Biochemist: The target is an archaeal cytidylate kinase.

Its sequence: MIITISGTPGSGKSTVAKAVAKEFKLKHYSAGDFMREMAAERGISLEELSKLAEEDISVDREIDARNKRLAKEDNFIIDSRLAFHFLPKAIKIFLKVNPKIAAKRIWKDIQDKKRMVEIFKSEKEVLGGILARQRSDVSRYKKYYNLDYLDEKNYDFVLDTSKLNLQESIEETLKFIRKKII

The starting minibinder: SERRAKIDRILELAARADRAGLAEKLGLPPSEDPEDEYEFVFRAIDAGFPEDPDELEAEIERELS

Structure prediction before any mutation:
Amino acid sequence: MIITISGTPGSGKSTVAKAVAKEFKLKHYSAGDFMREMAAERGISLEELSKLAEEDISVDREIDARNKRLAKEDNFIIDSRLAFHFLPKAIKIFLKVNPKIAAKRIWKDIQDKKRMVEIFKSEKEVLGGILARQRSDVSRYKKYYNLDYLDEKNYDFVLDTSKLNLQESIEETLKFIRKKII
Amino acid sequence: SERRAKIDRILELAARADRAGLAEKLGLPPSEDPEDEYEFVFRAIDAGFPEDPDELEAEIERELS
Repeated sequence: MIITISGTPGSGKSTVAKAVAKEFKLKHYSAGDFMREMAAERGISLEELSKLAEEDISVDREIDARNKRLAKEDNFIIDSRLAFHFLPKAIKIFLKVNPKIAAKRIWKDIQDKKRMVEIFKSEKEVLGGILARQRSDVSRYKKYYNLDYLDEKNYDFVLDTSKLNLQESIEETLKFIRKKII
Repeated sequence: SERRAKIDRILELAARADRAGLAEKLGLPPSEDPEDEYEFVFRAIDAGFPEDPDELEAEIERELS
């Protein structure tokens, strides 16, 4: 069973992915895992690989090739915005959240932890940052991959987490997966 | 606005830093969503990066160099 999970900022994507991995005893992969593997395979430090990634399209192509090699494996979940594109046989999950709700969640964390208060002065500024990043990501993915990761037609299951807490999001995702494997 | 542009710049740098593996190079604690740019900034500040926006931007750029 191969699962891809994509999502928008503040949706809880990585937390849900880790819970799914634990429930079904799946290996969990993330984008950071690929960077560590690539550095190890090349016999270089993460710092050296980071410099290559900034200036050399070959690192992006290596990440794409790694995603294709993962298609030959089984029993994993991958927590990545674009993995659905490279793993066509996977169960493809998308977690979304209303950007205003995401901004409220992030702003509450900022206030509770008393961090980033010099960077963000209001919930409205957080919302602006979320929307700007989303536009930038959509534009970049369209340019480099000719895809729109926000298009819900890409996915087998779309969950709106706007009115759900993390535990509820996990439970709804587990319900879908259980139905799928029966 | 100028403030909007600063926030967007910092979030763009955070996204680049995360793709470049900077969180792992610096040994930042795991995050709930490592692709979320606000999470990288929060983890960086907890690890000792400056909270001032101009200083934060400069420090992330230095680490990417």

Structural biologist: All structures and binding changes here are a model's predictions, not measurements.

Biochemist: The first edit is F42K, in the binder's third helix. What does Phe42 touch?

Structural biologist: We can't say, because the starting design has no reliable placement on the target. With the edit, predicted binding is stronger. Lys42 forms a salt bridge with target Asp109 and rests against Arg115 and Met116, despite sharing the arginine's charge. Its charged tip and long aliphatic stem probably suit this mixed surface. This mutant becomes the parent.

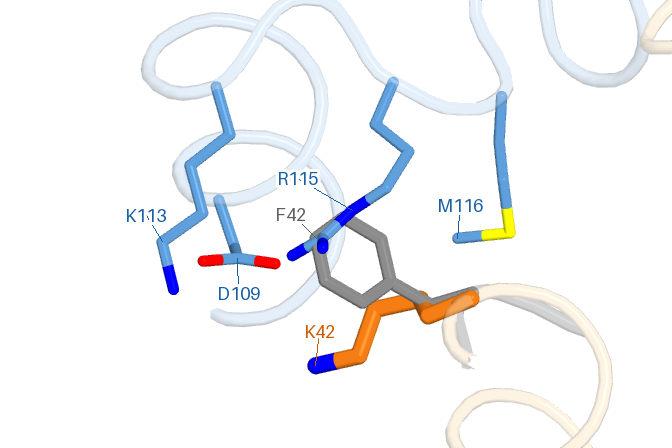
F42K, with the old side chain gray, the new one orange, and target Asp109, Lys113, Arg115 and Met116 blue. These views use one predicted model apiece and draw its polar contacts as dashes; only those that persist from model to model count as bonds in the text.

Biochemist: What about Y38R, in the same helix?

Structural biologist: Tyr38 sits against target Ile106, Phe120, Val126 and Ile130, and hydrogen-bonds to the backbone of the last two. The edit is predicted to be very harmful, and the binder no longer docks convincingly. A charge is probably costly in such a hydrophobic pocket. Tyrosine stays.

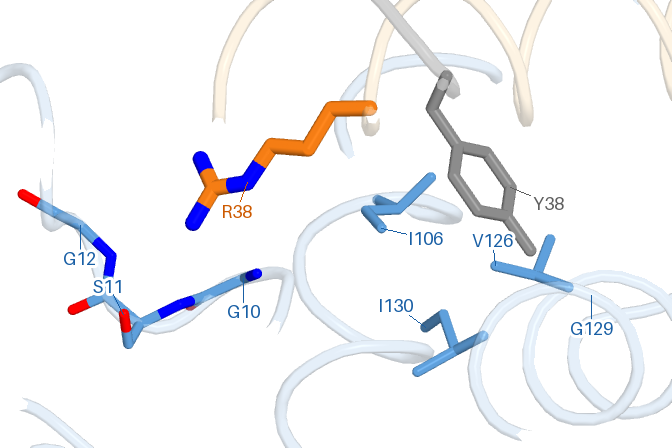
Y38R with target Ile106, Val126 and Ile130.

Biochemist: And E35D, in the loop before that helix?

Structural biologist: Glu35 makes a salt bridge with target Lys13, lies against Ala31, Ser80 and Arg81, and hydrogen-bonds with Arg81, with the like-charged Asp79 nearby. The predicted effect is negative, and the placement becomes uncertain. Aspartate keeps the charge but may be too short for those partners, so the parent stands.

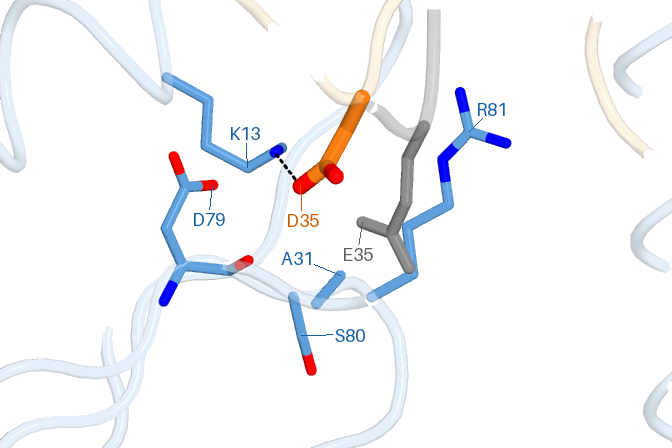
E35D with target Lys13, Asp79 and Arg81.

Biochemist: How does Y38F fare?

Structural biologist: It removes the hydroxyl from the tyrosine in the hydrophobic pocket, and the modelled interaction gets stronger. Phe38 keeps the same packing partners without the hydrogen bonds, although binder Lys25 loses a salt bridge to target Glu47. The pocket seems to prefer a purely nonpolar ring. The edit carries forward.

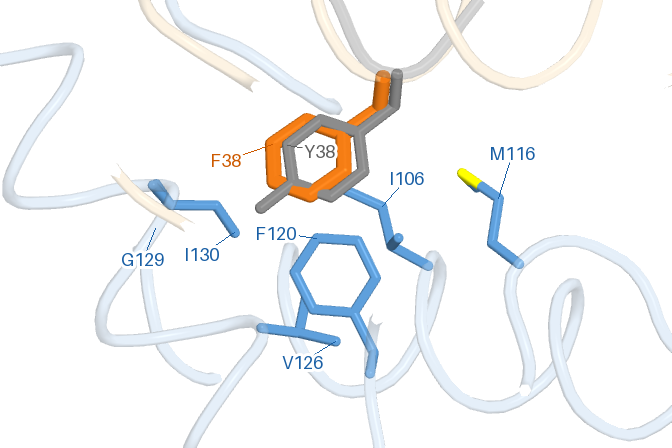
Y38F with target Ile106, Phe120, Val126 and Ile130.

Biochemist: What does R4Q do in the first helix?

Structural biologist: Arg4 touches target Gly128 and hydrogen-bonds to its backbone, close to the positive Arg135. The edit is predicted to strengthen binding. Gln4 still touches Gly128 but bonds to the backbone of Glu125, while binder Asp8 gains contact with target Ala132. Relief of charge repulsion may explain it. Gln4 joins the parent.

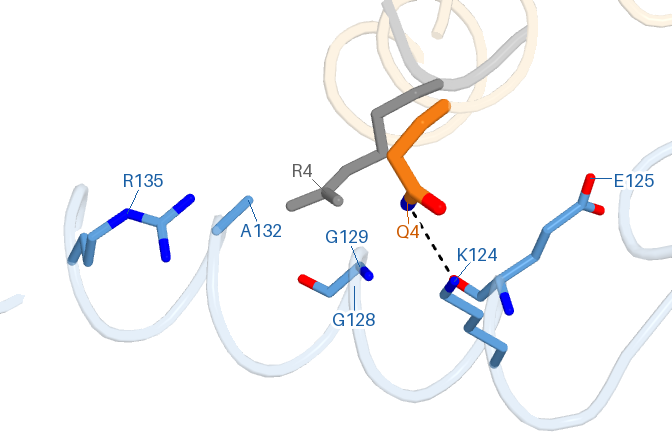
R4Q with target Glu125, Gly128 and Arg135.

Biochemist: Suppose Q4E and L11R come together in that helix.

Structural biologist: Gln4 has the contacts just described, and Leu11 lies against target Phe120, Gly129 and Arg133. Predicted binding is much weaker, with no dependable docking. Arg11 would bring positive charge to a partly nonpolar patch beside Arg133, and Glu4 could repel Glu125. Either could be responsible, and neither is kept.

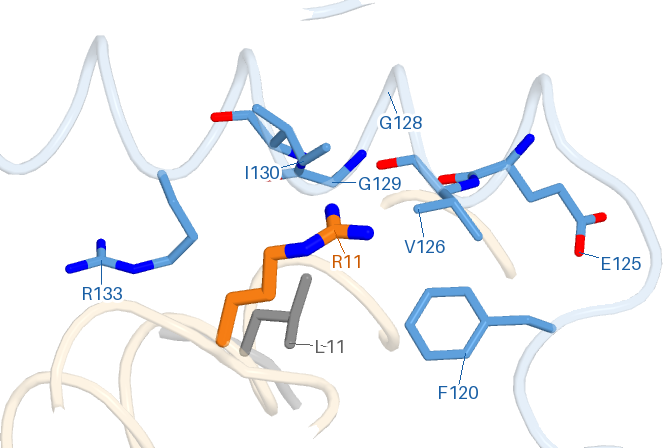
L11R laid onto the parent's pose, with target Phe120, Gly129 and Arg133.

Biochemist: And L64A, in the fourth helix?

Structural biologist: Leu64 has no consistent contact with the target. The predicted effect is strongly negative, and the binder's position becomes unclear. Interface contacts don't explain this, though the leucine may support the binder's own fold. It stays.

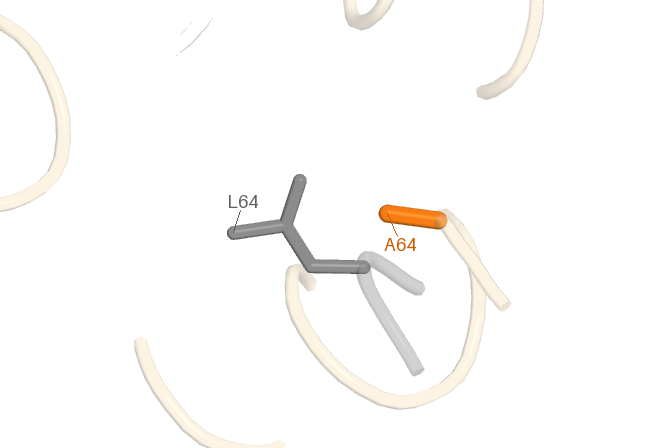
L64A laid onto the parent's pose, with no target residue close enough to draw.

Biochemist: What happens with E37S and L56R?

Structural biologist: Glu37, in the third helix, forms salt bridges with target Arg81 and Arg133, near Asp137. Leu56, in the fourth, rests on target Ile119. The pair is predicted to weaken binding greatly, leaving no trustworthy placement. Losing the salt bridges and putting a charge against isoleucine are both plausible causes. The parent is unchanged.

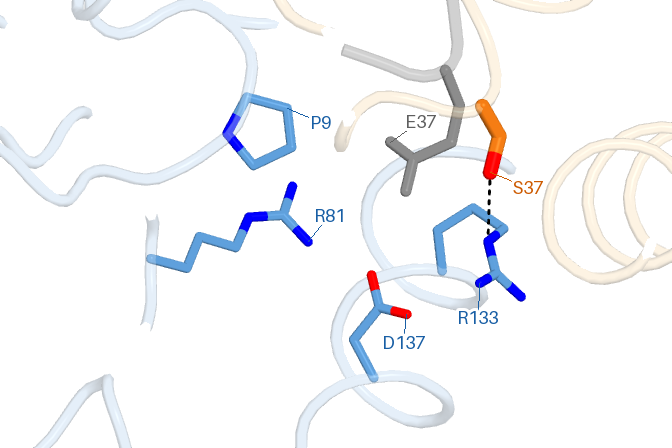
E37S with target Arg81, Arg133 and Asp137.

Biochemist: How about D18N with E51S?

Structural biologist: Asp18, in the first helix, has no regular target partner, while Glu51, in a loop, lies against target Glu118. Together the edits are predicted to be helpful. Asn18 still has no partner, but Ser51 hydrogen-bonds to Glu118 and touches Arg115. Binder Glu32 gains contacts with target Thr15 and Lys18, while binder Lys42 and Asp46 leave Arg115. Replacing an acid beside an acid is a plausible reason, though neither edit appears alone. Both carry forward.

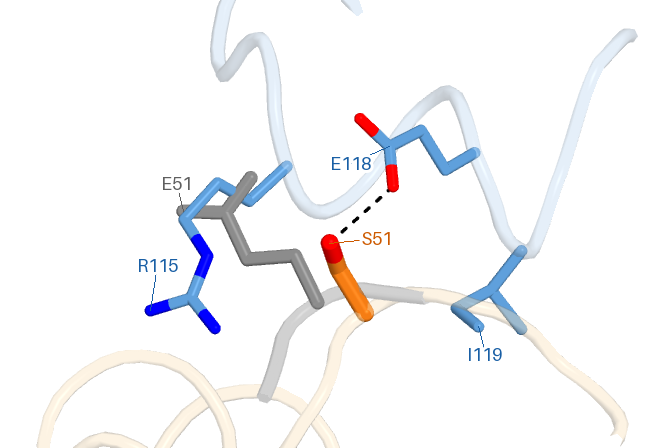
E51S with target Arg115, Glu118 and Ile119.

Biochemist: What does E35Y do?

Structural biologist: Glu35 still engages target Lys13, Ala31, Ser80 and Arg81. With tyrosine, the modelled interaction gets weaker. Tyr35 contacts only Ala31, and binder Glu32 loses contacts with target Thr15. Taken with the aspartate result, this suggests the site needs both glutamate's charge and its reach. Glu35 remains.

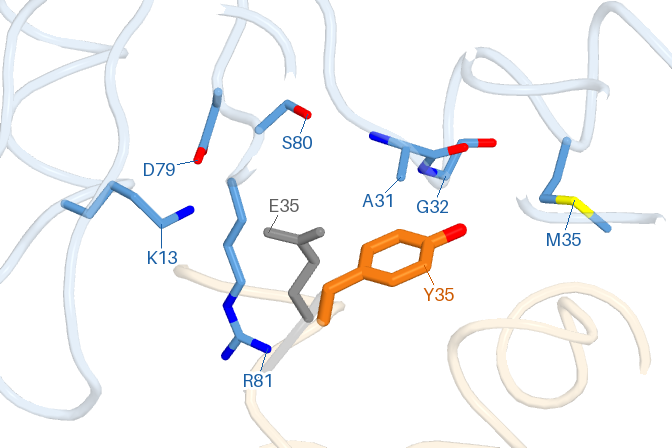
E35Y with target Lys13, Ala31 and Arg81.

Biochemist: And E24A, in the second helix?

Structural biologist: Glu24 lies against target Arg36 and forms a salt bridge with it. The edit is predicted to be harmless, with no clear gain. Ala24 only grazes Arg36, so that bridge apparently contributes little. The parent keeps glutamate.

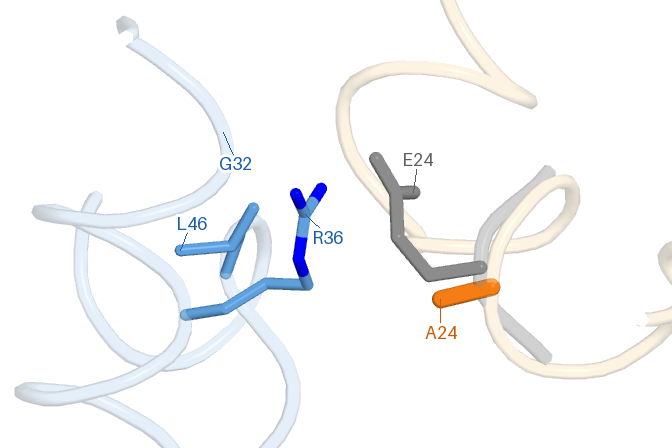
E24A with target Arg36 and Leu46.

Biochemist: What about Q4L with E37R?

Structural biologist: Gln4 bonds to the backbone of target Glu125, and Glu37 pairs with target Arg81 and Arg133. Predicted binding is far weaker, and no reliable arrangement emerges. Arg37 would face two other arginines, which makes repulsion a likely cause, but Leu4 also gives up a hydrogen bond. Both are dropped.

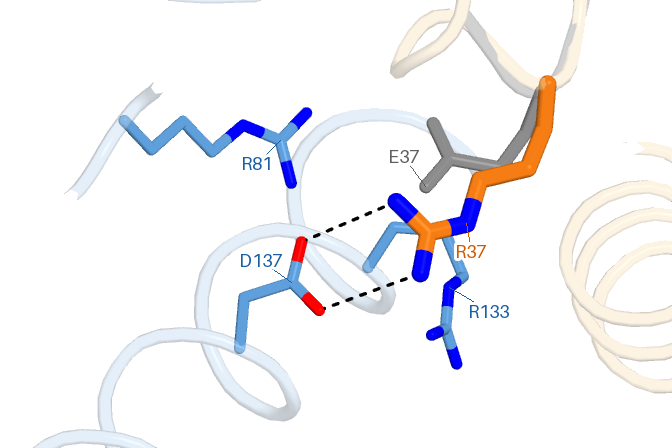
E37R with target Arg81, Arg133 and Asp137.

Biochemist: How do A15L and L56M fare?

Structural biologist: Ala15, in the first helix, just brushes target Arg133, and Leu56 rests on Ile119. The combination is predicted to be very harmful. Met56 keeps the Ile119 contact and Leu15 presses on Arg133. Binder Leu11 and Glu12 lose their hold on that arginine, although other contacts appear, including a salt bridge from binder Glu35 to target Arg81. Crowding by Leu15 is possible, but methionine can't be cleared. The parent stands.

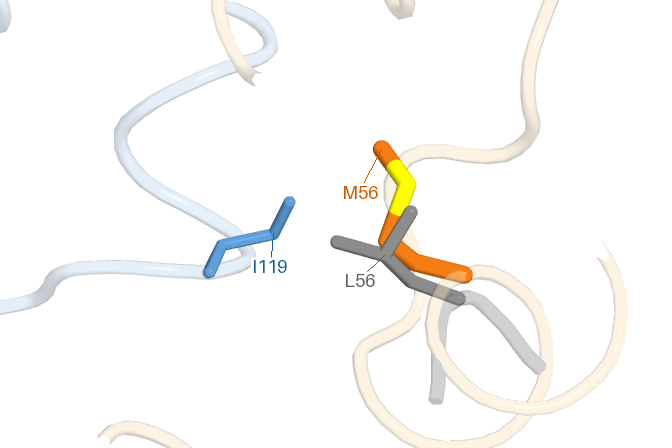
L56M with target Ile119.

Biochemist: And E12R with E32F?

Structural biologist: Glu12, in the first helix, has a salt bridge to target Arg133 and a hydrogen bond to Ser136. Glu32, in a loop, hydrogen-bonds with target Ser14, Thr15 and Lys18, and pairs with the lysine's charge. The predicted effect is negative. Arg12 hardly reaches Arg133, while Phe32 lies on Ser14 and Thr15 and keeps its backbone bond to Lys18. Lost polar contacts at either site could explain it. Neither edit is kept.

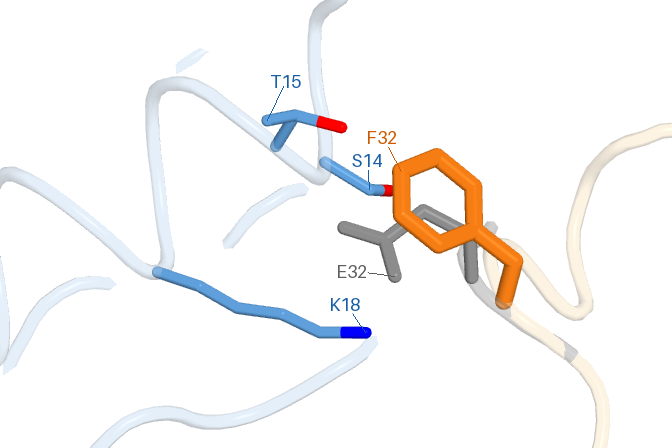
E32F with target Ser14, Thr15 and Lys18.

Biochemist: What does E32Q do by itself?

Structural biologist: It removes the charge from the glutamate that meets target Ser14, Thr15 and Lys18. Predicted binding is essentially unchanged. Gln32 keeps hydrogen bonds to Thr15 and Lys18 without the salt bridge, so the charge seems dispensable. Glu32 stays in the parent.

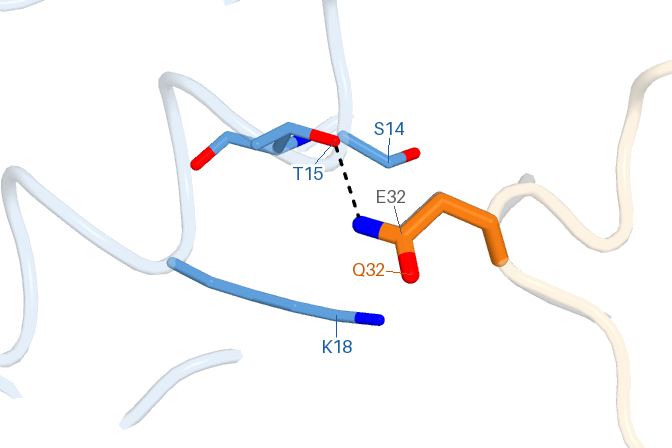
E32Q with target Ser14, Thr15 and Lys18.

Biochemist: What happens with F38P?

Structural biologist: Phe38 fills the pocket lined by target Ile106, Phe120, Val126 and Ile130. The modelled interaction gets much weaker. Pro38 only skims Met116, and contacts shift elsewhere, with binder Glu32 losing bonds to target Thr15 and Lys18. Proline probably leaves the pocket empty and may distort the helix. Phenylalanine remains.

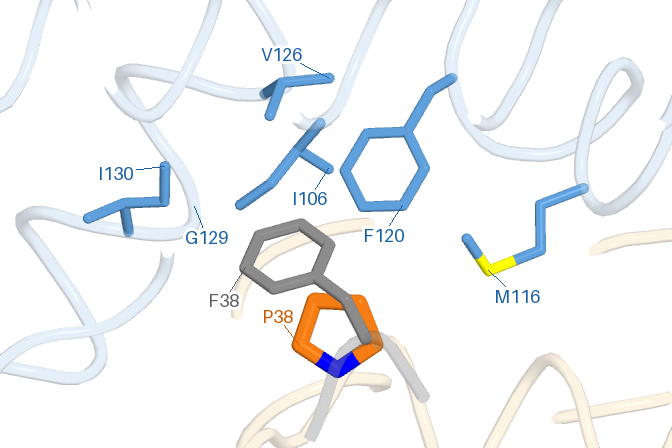
F38P with target Ile106, Met116, Phe120, Val126 and Ile130.

Biochemist: And L56I?

Structural biologist: Leu56 leans on target Ile119, and the predicted effect of swapping it is neutral. Ile56 makes the same contact, so a similar branched hydrophobe appears to serve equally well. The parent keeps leucine.

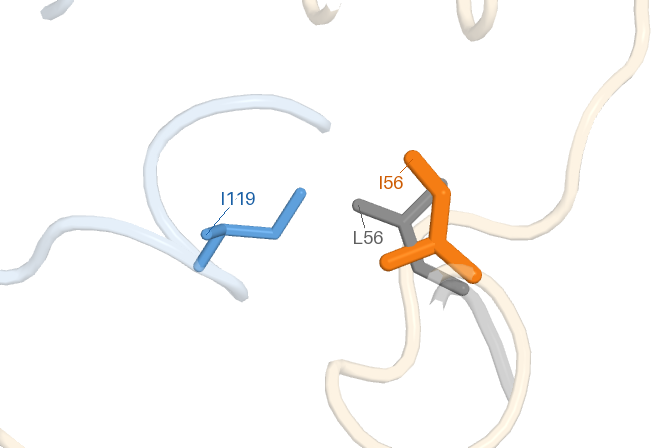
L56I with target Ile119.

Biochemist: What about A15D with P53W?

Structural biologist: Ala15 lightly touches target Arg133, and Pro53, in the fourth helix, sits on target Ile119. The pair is predicted to weaken binding. Asp15 gains salt bridges to Arg133 and Arg140 but approaches the like-charged Asp137. Trp53 lies on Ile119 and bonds to its backbone, while binder Arg3 loses its own bond there and its packing on target Glu125. The new contacts may not repay what they displace, though the edits can't be separated. Neither is adopted.

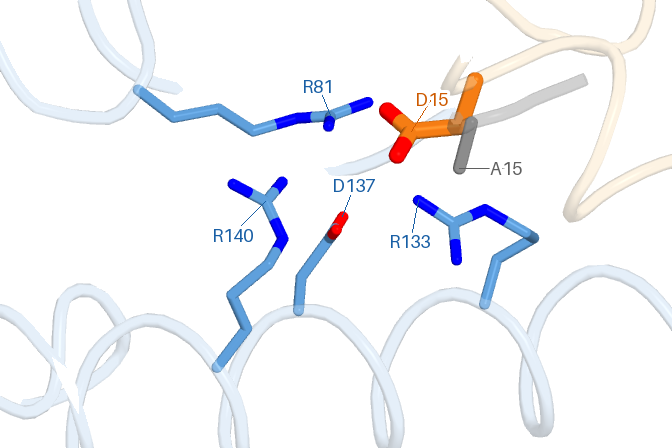
A15D with target Arg133, Asp137 and Arg140.

Biochemist: Which design comes out best overall?

Structural biologist: The one carrying R4Q, D18N, Y38F, F42K and E51S. Its predicted binding is far stronger than the start's, and its interface is confidently modelled.

Its sequence: SERQAKIDRILELAARANRAGLAEKLGLPPSEDPEDEFEFVKRAIDAGFPSDPDELEAEIERELS

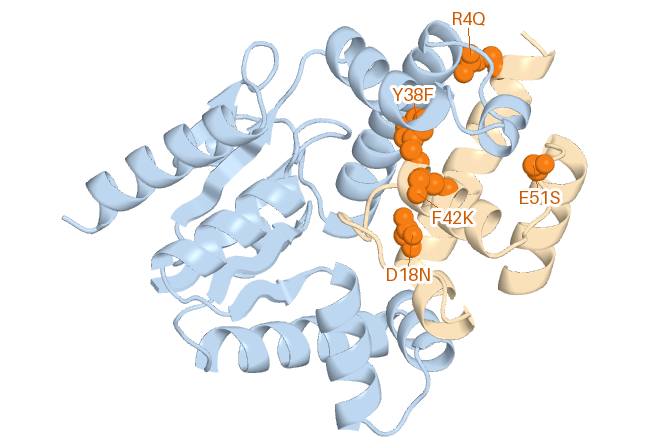
The final complex, with the target pale blue, the binder pale orange and the side chains that differ from the start as orange spheres.

Biochemist: So what does this target want from a binder?

Structural biologist: The predictions favor a hydrophobic anchor alongside well-placed acids. Binder position 38 does best with phenylalanine, in the pocket of target Ile106, Phe120, Val126 and Ile130. Binder Ile7 and Leu11 also cover Phe120, Val41 and Ile45 cover target Met116, and leucine or isoleucine at 56 meets target Ile119.

Among the acids, binder position 35 favors glutamate for reaching target Lys13. Binder Glu37 and Glu12 pair with target Arg133 and look worth keeping, though they change only alongside other edits. The charges at binder positions 24 and 32 each seem optional.

Glutamine is favored over arginine at binder position 4, and Ser51 accompanied by Asn18 over the original acids. Lysine is favored over phenylalanine at 42, although in the final model it rests on target Lys113 and Met116 without its early salt bridge.

The predictions argue against arginine or proline at binder position 38, aspartate or tyrosine at 35, and trimming Leu64, even though it lies away from the interface. More tentatively, they discourage positive charge facing target Arg81 and Arg133, and larger side chains at binder position 15.